The surface to be recognized here is an awkward mixture. Exposed strands offer backbone polar groups beside small and hydrophobic side chains, a neighbouring loop is rich in glycine and proline, and a helix contributes leucine, alanine and glutamine. Charged residues are scattered around these patches. A binder therefore has to cover greasy, rather flat ground while still satisfying polar groups that would otherwise lose their water. The target is a bacterial antibiotic biosynthesis monooxygenase, and the binder is a nanobody. Every structure and every outcome described below is computed by a structure prediction model; none has been measured in the laboratory.

Target sequence: MSYGLQVTLEAKDGRQEDLAQFLRDSLTPVLGEPGTTTWYSYRITDSLFGIYDTFPDEAARDAHLSGEVATALQGAAGEFLAGPPTVRKVDIIAAKAAG
Starting nanobody sequence: EVQLQASGGGFVQPGGSLRLSCAASGYTLSDVSIGWFRQAPGKEREFVSAILVNLNGATYYADSVKGRFTISRDNSKNTVYLQMNSLRAEDTATYYCAPEELFIRPRRRENEGYWGQGTQVTVSS

Predicted structure:
Amino acid sequence: MSYGLQVTLEAKDGRQEDLAQFLRDSLTPVLGEPGTTTWYSYRITDSLFGIYDTFPDEAARDAHLSGEVATALQGAAGEFLAGPPTVRKVDIIAAKAAG
Amino acid sequence: EVQLQASGGGFVQPGGSLRLSCAASGYTLSDVSIGWFRQAPGKEREFVSAILVNLNGATYYADSVKGRFTISRDNSKNTVYLQMNSLRAEDTATYYCAPEELFIRPRRRENEGYWGQGTQVTVSS
């Protein structure tokens, strides 16, 4: 059973592409996180974005929640947000991964 | 079945202070991210401040209130507070507290039935 995070982000008017670029740039530090098994960042509407990622255990998930991307969302990248992010811990019931 | 109740509003002069409270019945607030929102007459509801349970208990503030408002959590009282200092006329609004489910949706009208009565803050000379 894998552990996951579901994150939703809303960009300020006029900052949508800044938030998109932040999410694009965030792949680099995430690739350096051995405990982050999969990581997707995505756009839902013009101003609404998300991150979905998975971890082998709670310790790995907690490490990610205090990692470089999470720190940036509290700091400089937080200025792109119209309001607080939502951050939900999920227990993954079933998953299919490409081979 | 879950009710959030905002209280502590009132009349205050510019430069004054108020502390708003958000209390819950039906569940424990220490497990829930809570945000404050406000709506002035003729305006859309806007984000004010939030305190998360994830991201190491991160706090967020709208640019218009940074440095003047402080959000905090007292788990022993099952209450989230918004300390409002250096109040200005433009802070006049009805203030609401809301759980994380409403954070992204304050701009989406389909969620208007989830908002409670709020507490009125009036800043006037």

Residues are numbered sequentially along each chain, not by an antibody scheme. In the starting model, the nanobody's third complementarity-determining region (CDR3) lies against the strands: its Phe103 covers Pro84 and Thr86 of the target, its Ile104 covers Thr8 and Thr86, and its Glu100 side chain hydrogen-bonds to the backbone of Val87. CDR2 contributes Leu52, Asn54 and Leu55, which meet Pro85, Val87 and Ala70. Each mutant below is built on the parent, the best design so far, and is compared with it.

The first mutant carries two mutations, Val32Tyr in CDR1 and Ile104Met in CDR3. The combination is predicted to be severely damaging, and the starting design remains the parent. Val32 has no steady contact with the target, whereas Ile104 rests on target residues Thr8 and Thr86. With both changes present, the model no longer places either residue reliably. Methionine is also hydrophobic, so the parent's contacts do not explain so large a loss.

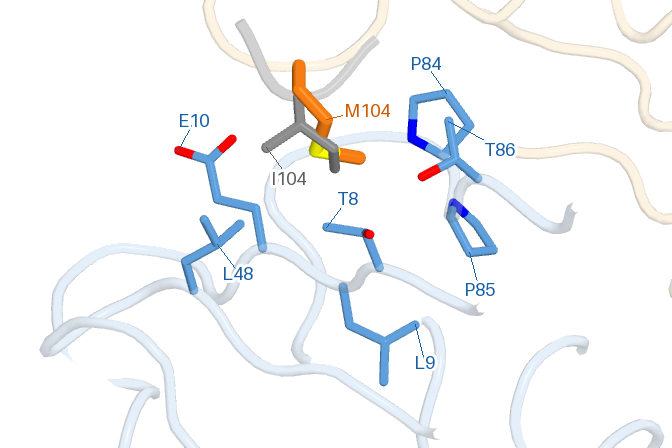
Close-up of the binder mutation Ile104Met, with the old side chain in gray, the new one in orange and target residues including Thr8, Leu48 and Thr86 in blue. Dashes in these pictures mark polar contacts in a single prediction; a bond that most other predictions lack is treated as absent in the text.

The next mutant combines Leu55Glu in CDR2 with Gly113Asp near the end of CDR3. It is predicted to bind more tightly than the starting design and becomes the new parent. Leu55 touches Ala70 and Val87 of the target; Glu55 touches Leu65 and Val87 instead. Residue 113 makes no steady contact before or after. Around them, Leu52 shifts from Pro85 to Val87, and the backbone of Thr59 gains a hydrogen bond to Gln74, while the Tyr60 side chain gives up its bond to the backbone of Leu73. A charged side chain depends less on burial than leucine does, which may suit position 55, but the two mutations are not separated.

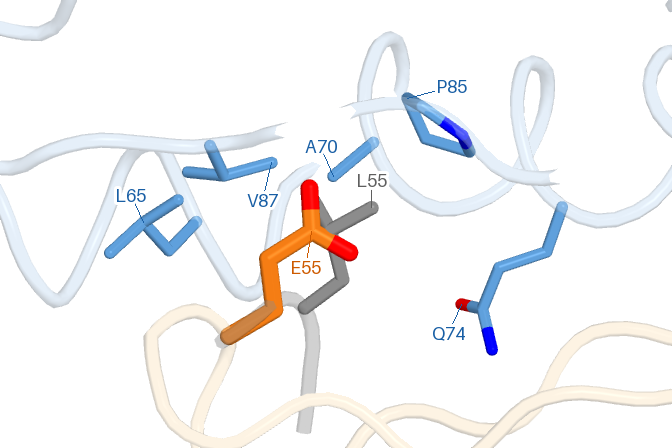
Close-up of the binder mutation Leu55Glu, with target residues Leu65, Ala70, Gln74, Pro85 and Val87.

Leu52Ala and Glu100Met are then introduced together. The predicted effect is strongly negative, so the parent is unchanged. In that parent, Leu52 lies against target Val87, while Glu100 contacts Thr86 and hydrogen-bonds through its side chain to the backbone of Val87. No trustworthy placement survives for either replacement. Alanine offers less hydrophobic surface and methionine lacks glutamate's charge, so both changes plausibly contribute; the pair cannot say which matters more.

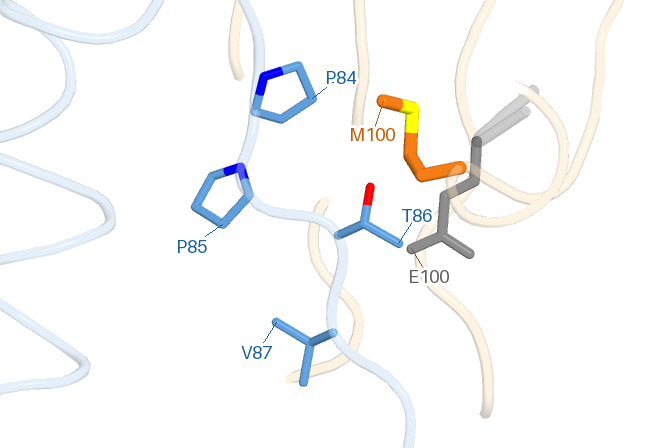
Close-up of the binder mutation Glu100Met, with target residues Pro84, Pro85, Thr86 and Val87.

Thr59Glu in CDR2 and Arg105Leu in CDR3 make up the following mutant. Together they are predicted to be tolerated, with no real gain or loss, and the parent stays in place. The backbone hydrogen bond from residue 59 to target Gln74 disappears, leaving Glu59 only a marginal contact there. Residue 105 grazes Glu10 as arginine and still does so as leucine. Leu52 also regains contact with Pro85, which may offset the lost hydrogen bond.

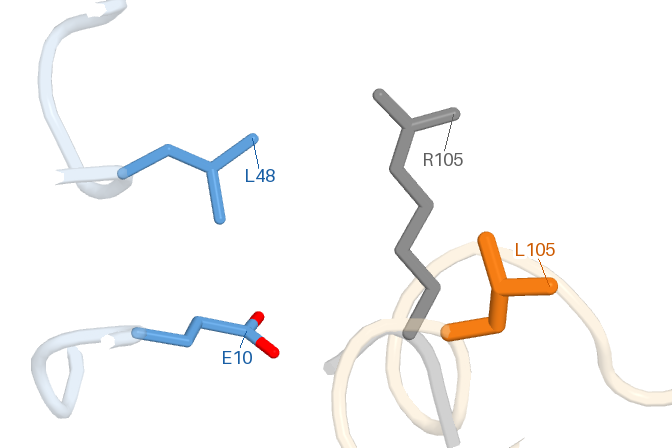
Close-up of the binder mutation Arg105Leu, with target residues Glu10 and Leu48.

Another mutant pairs Ala58Leu with Arg105Asn. Predicted binding is again essentially unchanged, and the parent is kept. Ala58 lies at the margin of target Gln74, while Leu58 reaches the margin of Leu65 instead; Asn105, like Arg105, has only slight contact with Glu10. Elsewhere the contacts are redistributed: Asn56 now packs against Leu65 and Glu100 forms a salt bridge with Arg88, but Asn54 loses its packing on Val87 and Glu55 its packing on Leu65. These gains and losses may simply balance.

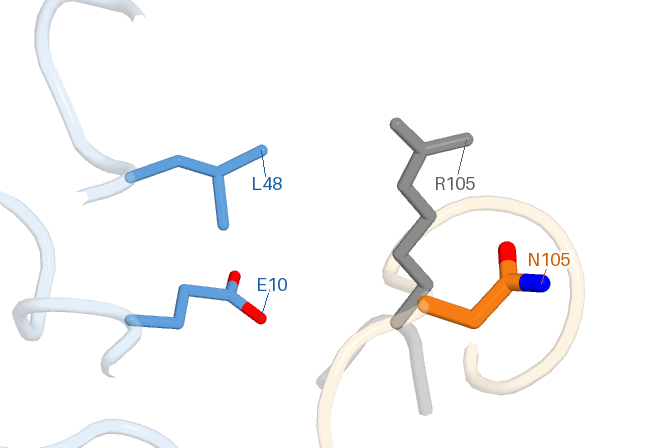
Close-up of the binder mutation Arg105Asn, with target residues Glu10 and Leu48.

Two neighbours in CDR2 change next, through Asn54Leu and Glu55Ser. The double mutant is predicted to be neutral, and the parent does not change. Asn54 uses its side chain to hydrogen-bond to the backbone of Val87, against which it also packs. Leu54 cannot make that bond, but it covers both Val87 and Lys89. Ser55 keeps contact with Leu65 and adds a side-chain hydrogen bond to that residue's backbone. One polar contact is lost and another gained, a plausible reason for the even result.

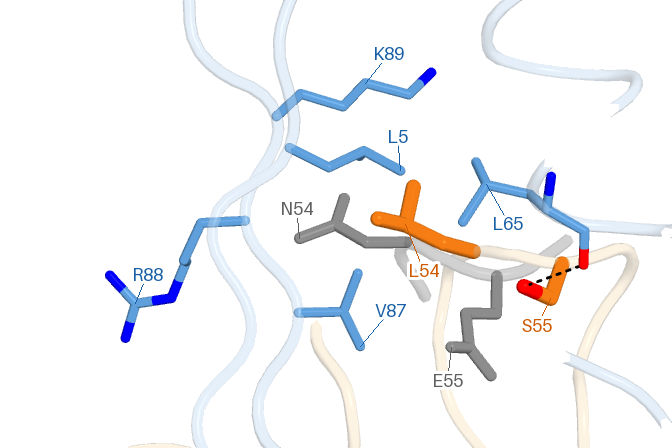
Close-up of the binder mutations Asn54Leu and Glu55Ser, with target residues Leu5, Leu65, Val87, Arg88 and Lys89.

Phe103Ser and Ile104Val alter the hydrophobic part of CDR3. This mutant is predicted to bind far more weakly, and its mutations are not carried forward. Phe103 lies on target residues Pro84 and Thr86, while Ile104 spans Thr8, Leu9, Glu10, Leu48 and Thr86. Neither new side chain is positioned with confidence. Serine is small and polar where phenylalanine supplied a broad aromatic surface, so its presence probably hurts, although the contribution of valine remains unresolved.

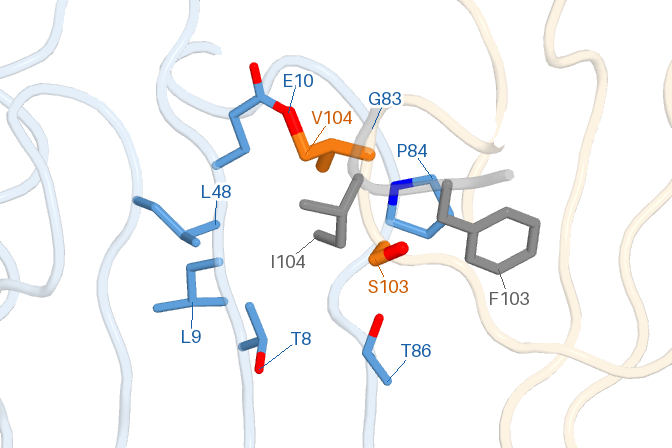
Close-up of the binder mutations Phe103Ser and Ile104Val, with target residues including Leu48, Pro84 and Thr86.

A fourfold mutant contains Asn54Glu, Thr59Gln, Phe103Val and Ile104Leu. The predicted effect is heavily negative, leaving the parent as before. The changes put at risk the bond from the Asn54 side chain to the Val87 backbone, the bond from the Thr59 backbone to Gln74, and the hydrophobic cover that Phe103 and Ile104 give the strands and proline loop. The model settles on no dependable arrangement. Valine is smaller than phenylalanine and lacks its ring, one possible source of the loss among four.

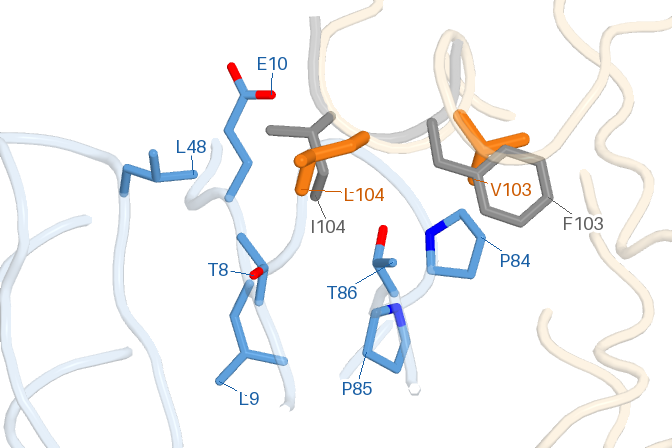
Close-up of the binder mutations Phe103Val and Ile104Leu, with target residues including Leu48, Pro84, Pro85 and Thr86.

Leu52Tyr, Glu55Gly, Phe103Thr and Ile104Trp form another set of four. The set is predicted to be severely damaging, and none of it is retained. It replaces Leu52 on Val87, Glu55 on Leu65 and Val87, and the adjoining Phe103 and Ile104 on the strand and loop surface. Again, the new contacts cannot be read with confidence. Tryptophan is much bulkier than isoleucine and may not fit the same space, but the other three changes could be equally responsible.

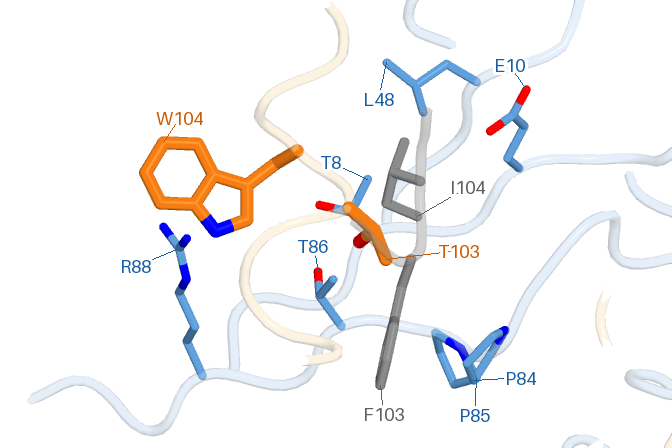
Close-up of the binder mutations Phe103Thr and Ile104Trp, laid onto the earlier design's pose, with target residues including Leu48, Pro84, Thr86 and Arg88.

In the mutant that follows, Asn54Val is joined by Ala58Ser. The pair is predicted to be tolerated, neither strengthening nor weakening binding appreciably, so the parent stands. Val54 loses the side-chain hydrogen bond to the Val87 backbone but packs on Val87 and Lys89. Ser58 gains both packing and a hydrogen bond with Gln74, while the backbone of Thr59 loses its own bond to that glutamine. The new hydrophobic and polar contacts may compensate for those given up.

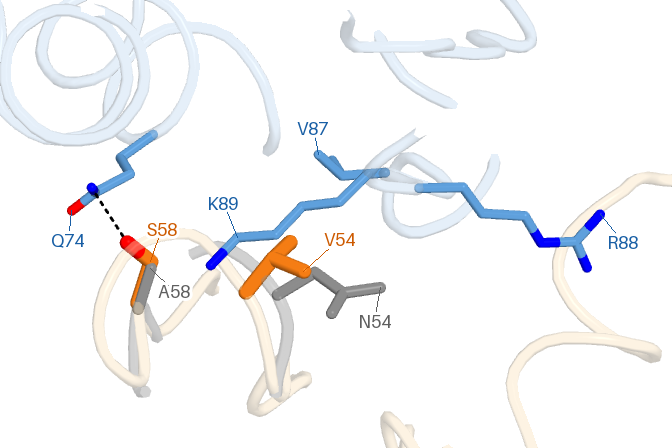
Close-up of the binder mutations Asn54Val and Ala58Ser, with target residues Gln74, Val87, Arg88 and Lys89.

Thr59Tyr and Glu100Pro are tested as a pair. They are predicted to weaken binding greatly, and the parent is retained. Before mutation, the Thr59 backbone bonds to Gln74 and the Glu100 side chain to the backbone of Val87, with further contact between Glu100 and Thr86. Afterwards, neither position is modelled reliably. Proline has no polar side chain with which to replace glutamate's hydrogen bond, a likely but not isolated cause.

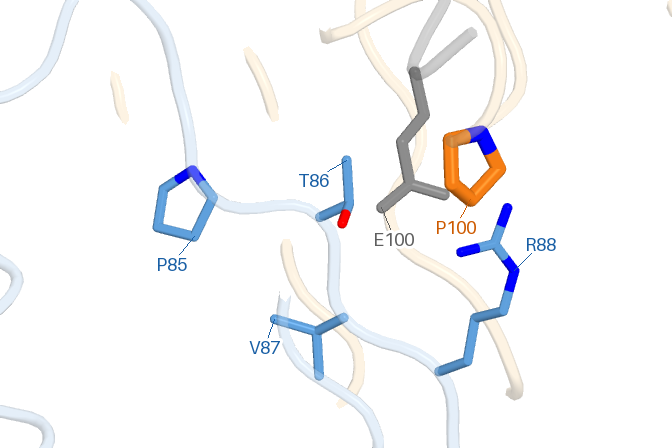
Close-up of the binder mutation Glu100Pro, with target residues Pro85, Thr86, Val87 and Arg88.

Asn54Met and Glu100Asn come next. Their joint predicted effect is strongly negative, and the same parent goes forward. Both original side chains hydrogen-bond to the backbone of Val87, and both replacements lack a dependable placement. Since leucine and valine are tolerated at position 54 in other pairs, the loss of glutamate's charge and length at position 100 is the more suspect change, though this mutant does not prove it.

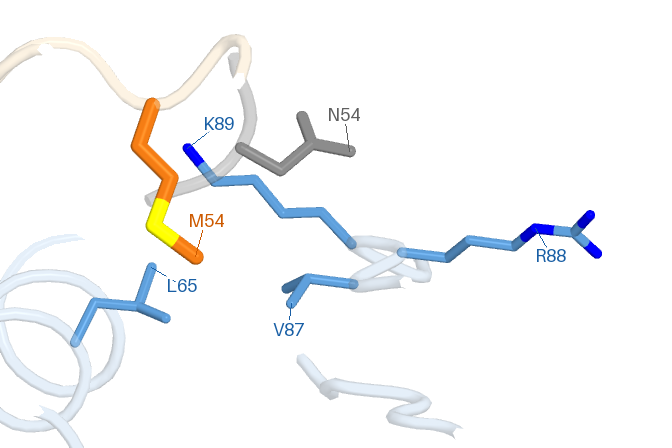
Close-up of the binder mutation Asn54Met, laid onto the earlier design's pose, with target residues Leu65, Val87, Arg88 and Lys89.

Ile104Met returns, now accompanied by Glu110Arg on the parent that carries Glu55 and Asp113. This time the predicted effect is positive, and the mutant becomes the new parent. Met104 packs on target residues Thr8 and Pro85, a shorter list of neighbours than Ile104 had. Leu52 also regains Pro85, and Ala58 packs on Gln74. Residue 110 has no steady contact in either form. Methionine's flexible chain may adapt to the proline, but the contribution of Arg110 is unknown, as is the reason for the different result in the earlier pairing with Val32Tyr.

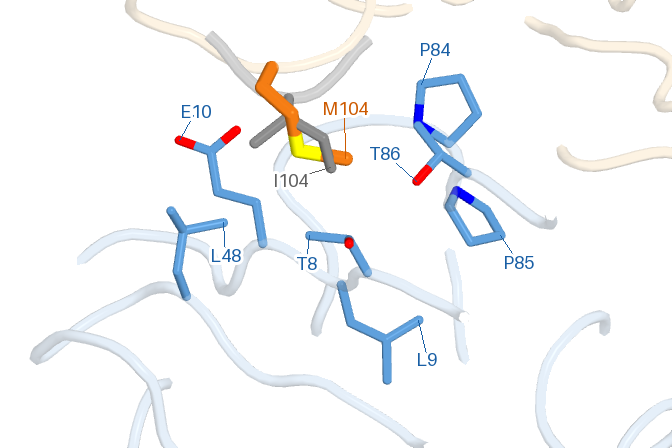
Close-up of the binder mutation Ile104Met, with target residues including Thr8, Leu48, Pro85 and Thr86.

The next mutant joins Val32Tyr in CDR1 to three consecutive CDR3 mutations, Pro106Arg, Arg107Glu and Arg108Ser. It is predicted to be advantageous and replaces the parent. Position 108 loses a salt bridge with target Glu10, and none of the four new residues makes a steady contact. Arg105, however, now packs on Ala82, while Leu52 loses Pro85. The direct contacts do not account for the improvement; an indirect effect on the loop is possible, and the four mutations cannot be ranked.

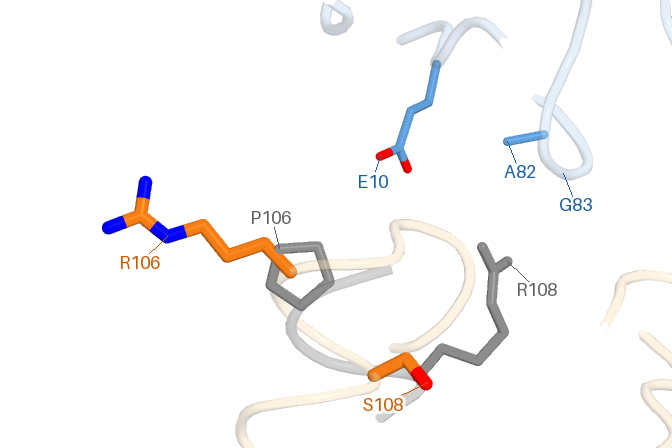
Close-up of the binder mutations Pro106Arg and Arg108Ser, with target residues Glu10, Ala82 and Gly83.

Four CDR2 positions then change through Leu52Tyr, Asn54Arg, Ala58Ser and Thr59Lys. The mutant is predicted to be highly damaging, so the parent is not replaced. Here the model does show the new contacts. Tyr52 touches Pro85 and Val87 and hydrogen-bonds through its side chain to the backbone of Pro85; Ser58 packs on Gln74, which Lys59 only grazes. Arg54, by contrast, has no steady contact, whereas Asn54 bonded to the Val87 backbone and packed on Val87 and Lys89. Repulsion between Arg54 and the positively charged Lys89 may contribute.

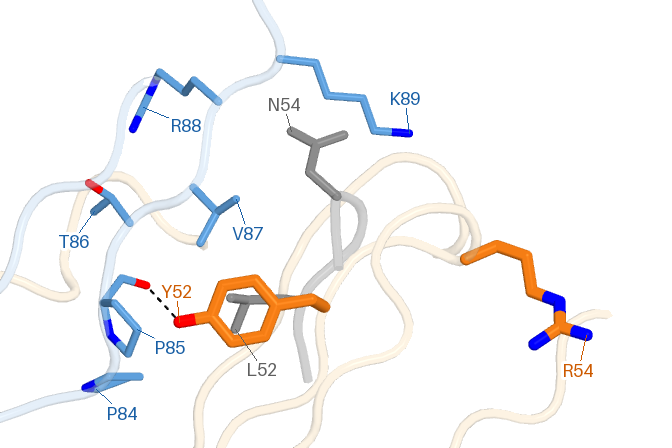
Close-up of the binder mutations Leu52Tyr and Asn54Arg, with target residues including Pro85, Val87 and Lys89.

Leu52Met, Asn56Gly, Met104Asn and Arg105Pro are combined in another mutant. Predicted binding is far weaker, and the parent remains. Arg105 is by now a hub: it forms salt bridges with Glu10 and Asp13, hydrogen-bonds to Glu10 through its backbone and to the backbone of Ala11 through its side chain, and packs on Ala82. Met104 covers Thr8, Glu10, Leu48 and Pro85. No replacement is placed reliably. Proline's lack of positive charge would remove the salt bridges, a probable but unisolated part of the loss.

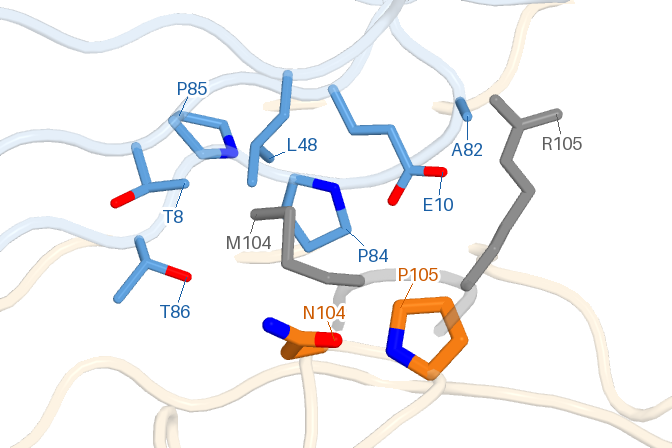
Close-up of the binder mutations Met104Asn and Arg105Pro, with target residues including Glu10, Leu48, Ala82 and Pro85.

Glu100Tyr and Met104His alter two CDR3 contact residues. The pair is predicted to be strongly damaging, and the parent is again kept. Glu100 packs on Thr86 in this parent, and Met104 on Thr8, Glu10, Leu48 and Pro85. The model gives no dependable position for either new ring. Histidine is more polar than methionine and probably suits the hydrophobic Leu48 and Pro85 less well, but the effect of Tyr100 cannot be separated.

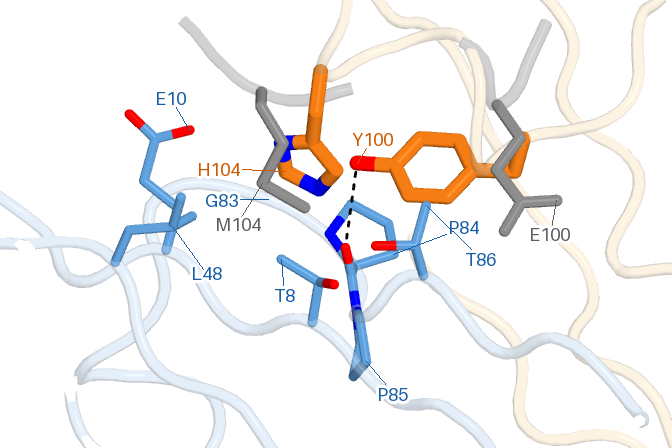
Close-up of the binder mutations Glu100Tyr and Met104His, with target residues including Thr8, Leu48, Pro85 and Thr86.

The best design overall is therefore the parent that carries Val32Tyr, Leu55Glu, Ile104Met, Pro106Arg, Arg107Glu, Arg108Ser, Glu110Arg and Gly113Asp. It is predicted to bind far more tightly than the starting nanobody, and its interface is modelled with confidence.

Final nanobody sequence: EVQLQASGGGFVQPGGSLRLSCAASGYTLSDYSIGWFRQAPGKEREFVSAILVNENGATYYADSVKGRFTISRDNSKNTVYLQMNSLRAEDTATYYCAPEELFMRRESRRNEDYWGQGTQVTVSS

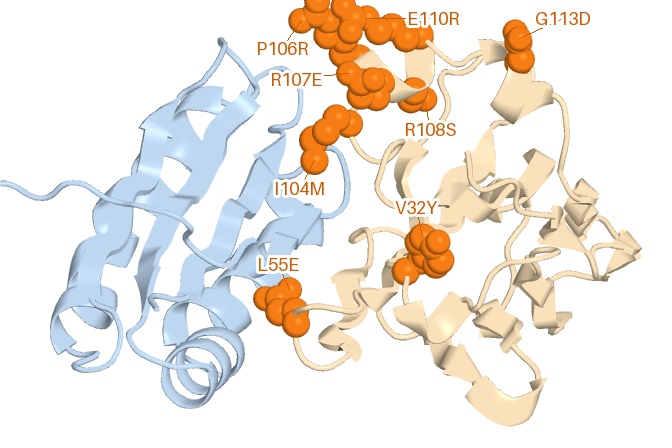
The whole final complex, with the target in pale blue, the nanobody in pale orange and the side chains that differ from the starting design shown as orange spheres.

For this target, the predictions favor a hydrophobic CDR3 centre. Phe103 meets Pro84 and Thr86, and every mutant that replaces it with a smaller side chain fares badly, though always with position 104 changed as well. At 104, methionine is the favored residue in the later background; valine, leucine, tryptophan, asparagine and histidine appear only in damaging combinations. Glu100 also seems worth keeping beside Thr86 and Val87, since methionine, proline, asparagine and tyrosine all accompany large predicted losses, never alone.

In CDR2, leucine at position 52 is the safest choice, as alanine, tyrosine and methionine occur only in failed combinations. Position 54 accepts asparagine, leucine or valine against Val87, while arginine, glutamate and methionine carry unresolved risk. Position 55 appears to suit a polar side chain: glutamate belongs to an improved pair and serine to a neutral one, whereas glycine appears only in a damaging set. Positions 58 and 59, near Gln74, are more permissive, although not every substitution there has been tested in tolerable company.

The value of Arg105 depends on its setting. Leucine and asparagine are tolerated while it barely meets the target, but once it engages Glu10 and Asp13, a positive side chain is the sensible one to preserve. Changes away from direct contact, at positions 32, 106 to 108, 110 and 113, can accompany predicted gains that the contacts do not explain. Phe47 and Tyr60 in the framework also cover the glycine-proline loop, but they were never varied, so their importance is only inferred. Above all, the predictions advise against disturbing several central contacts at once, and against assuming that a mutation will behave the same way in every parent.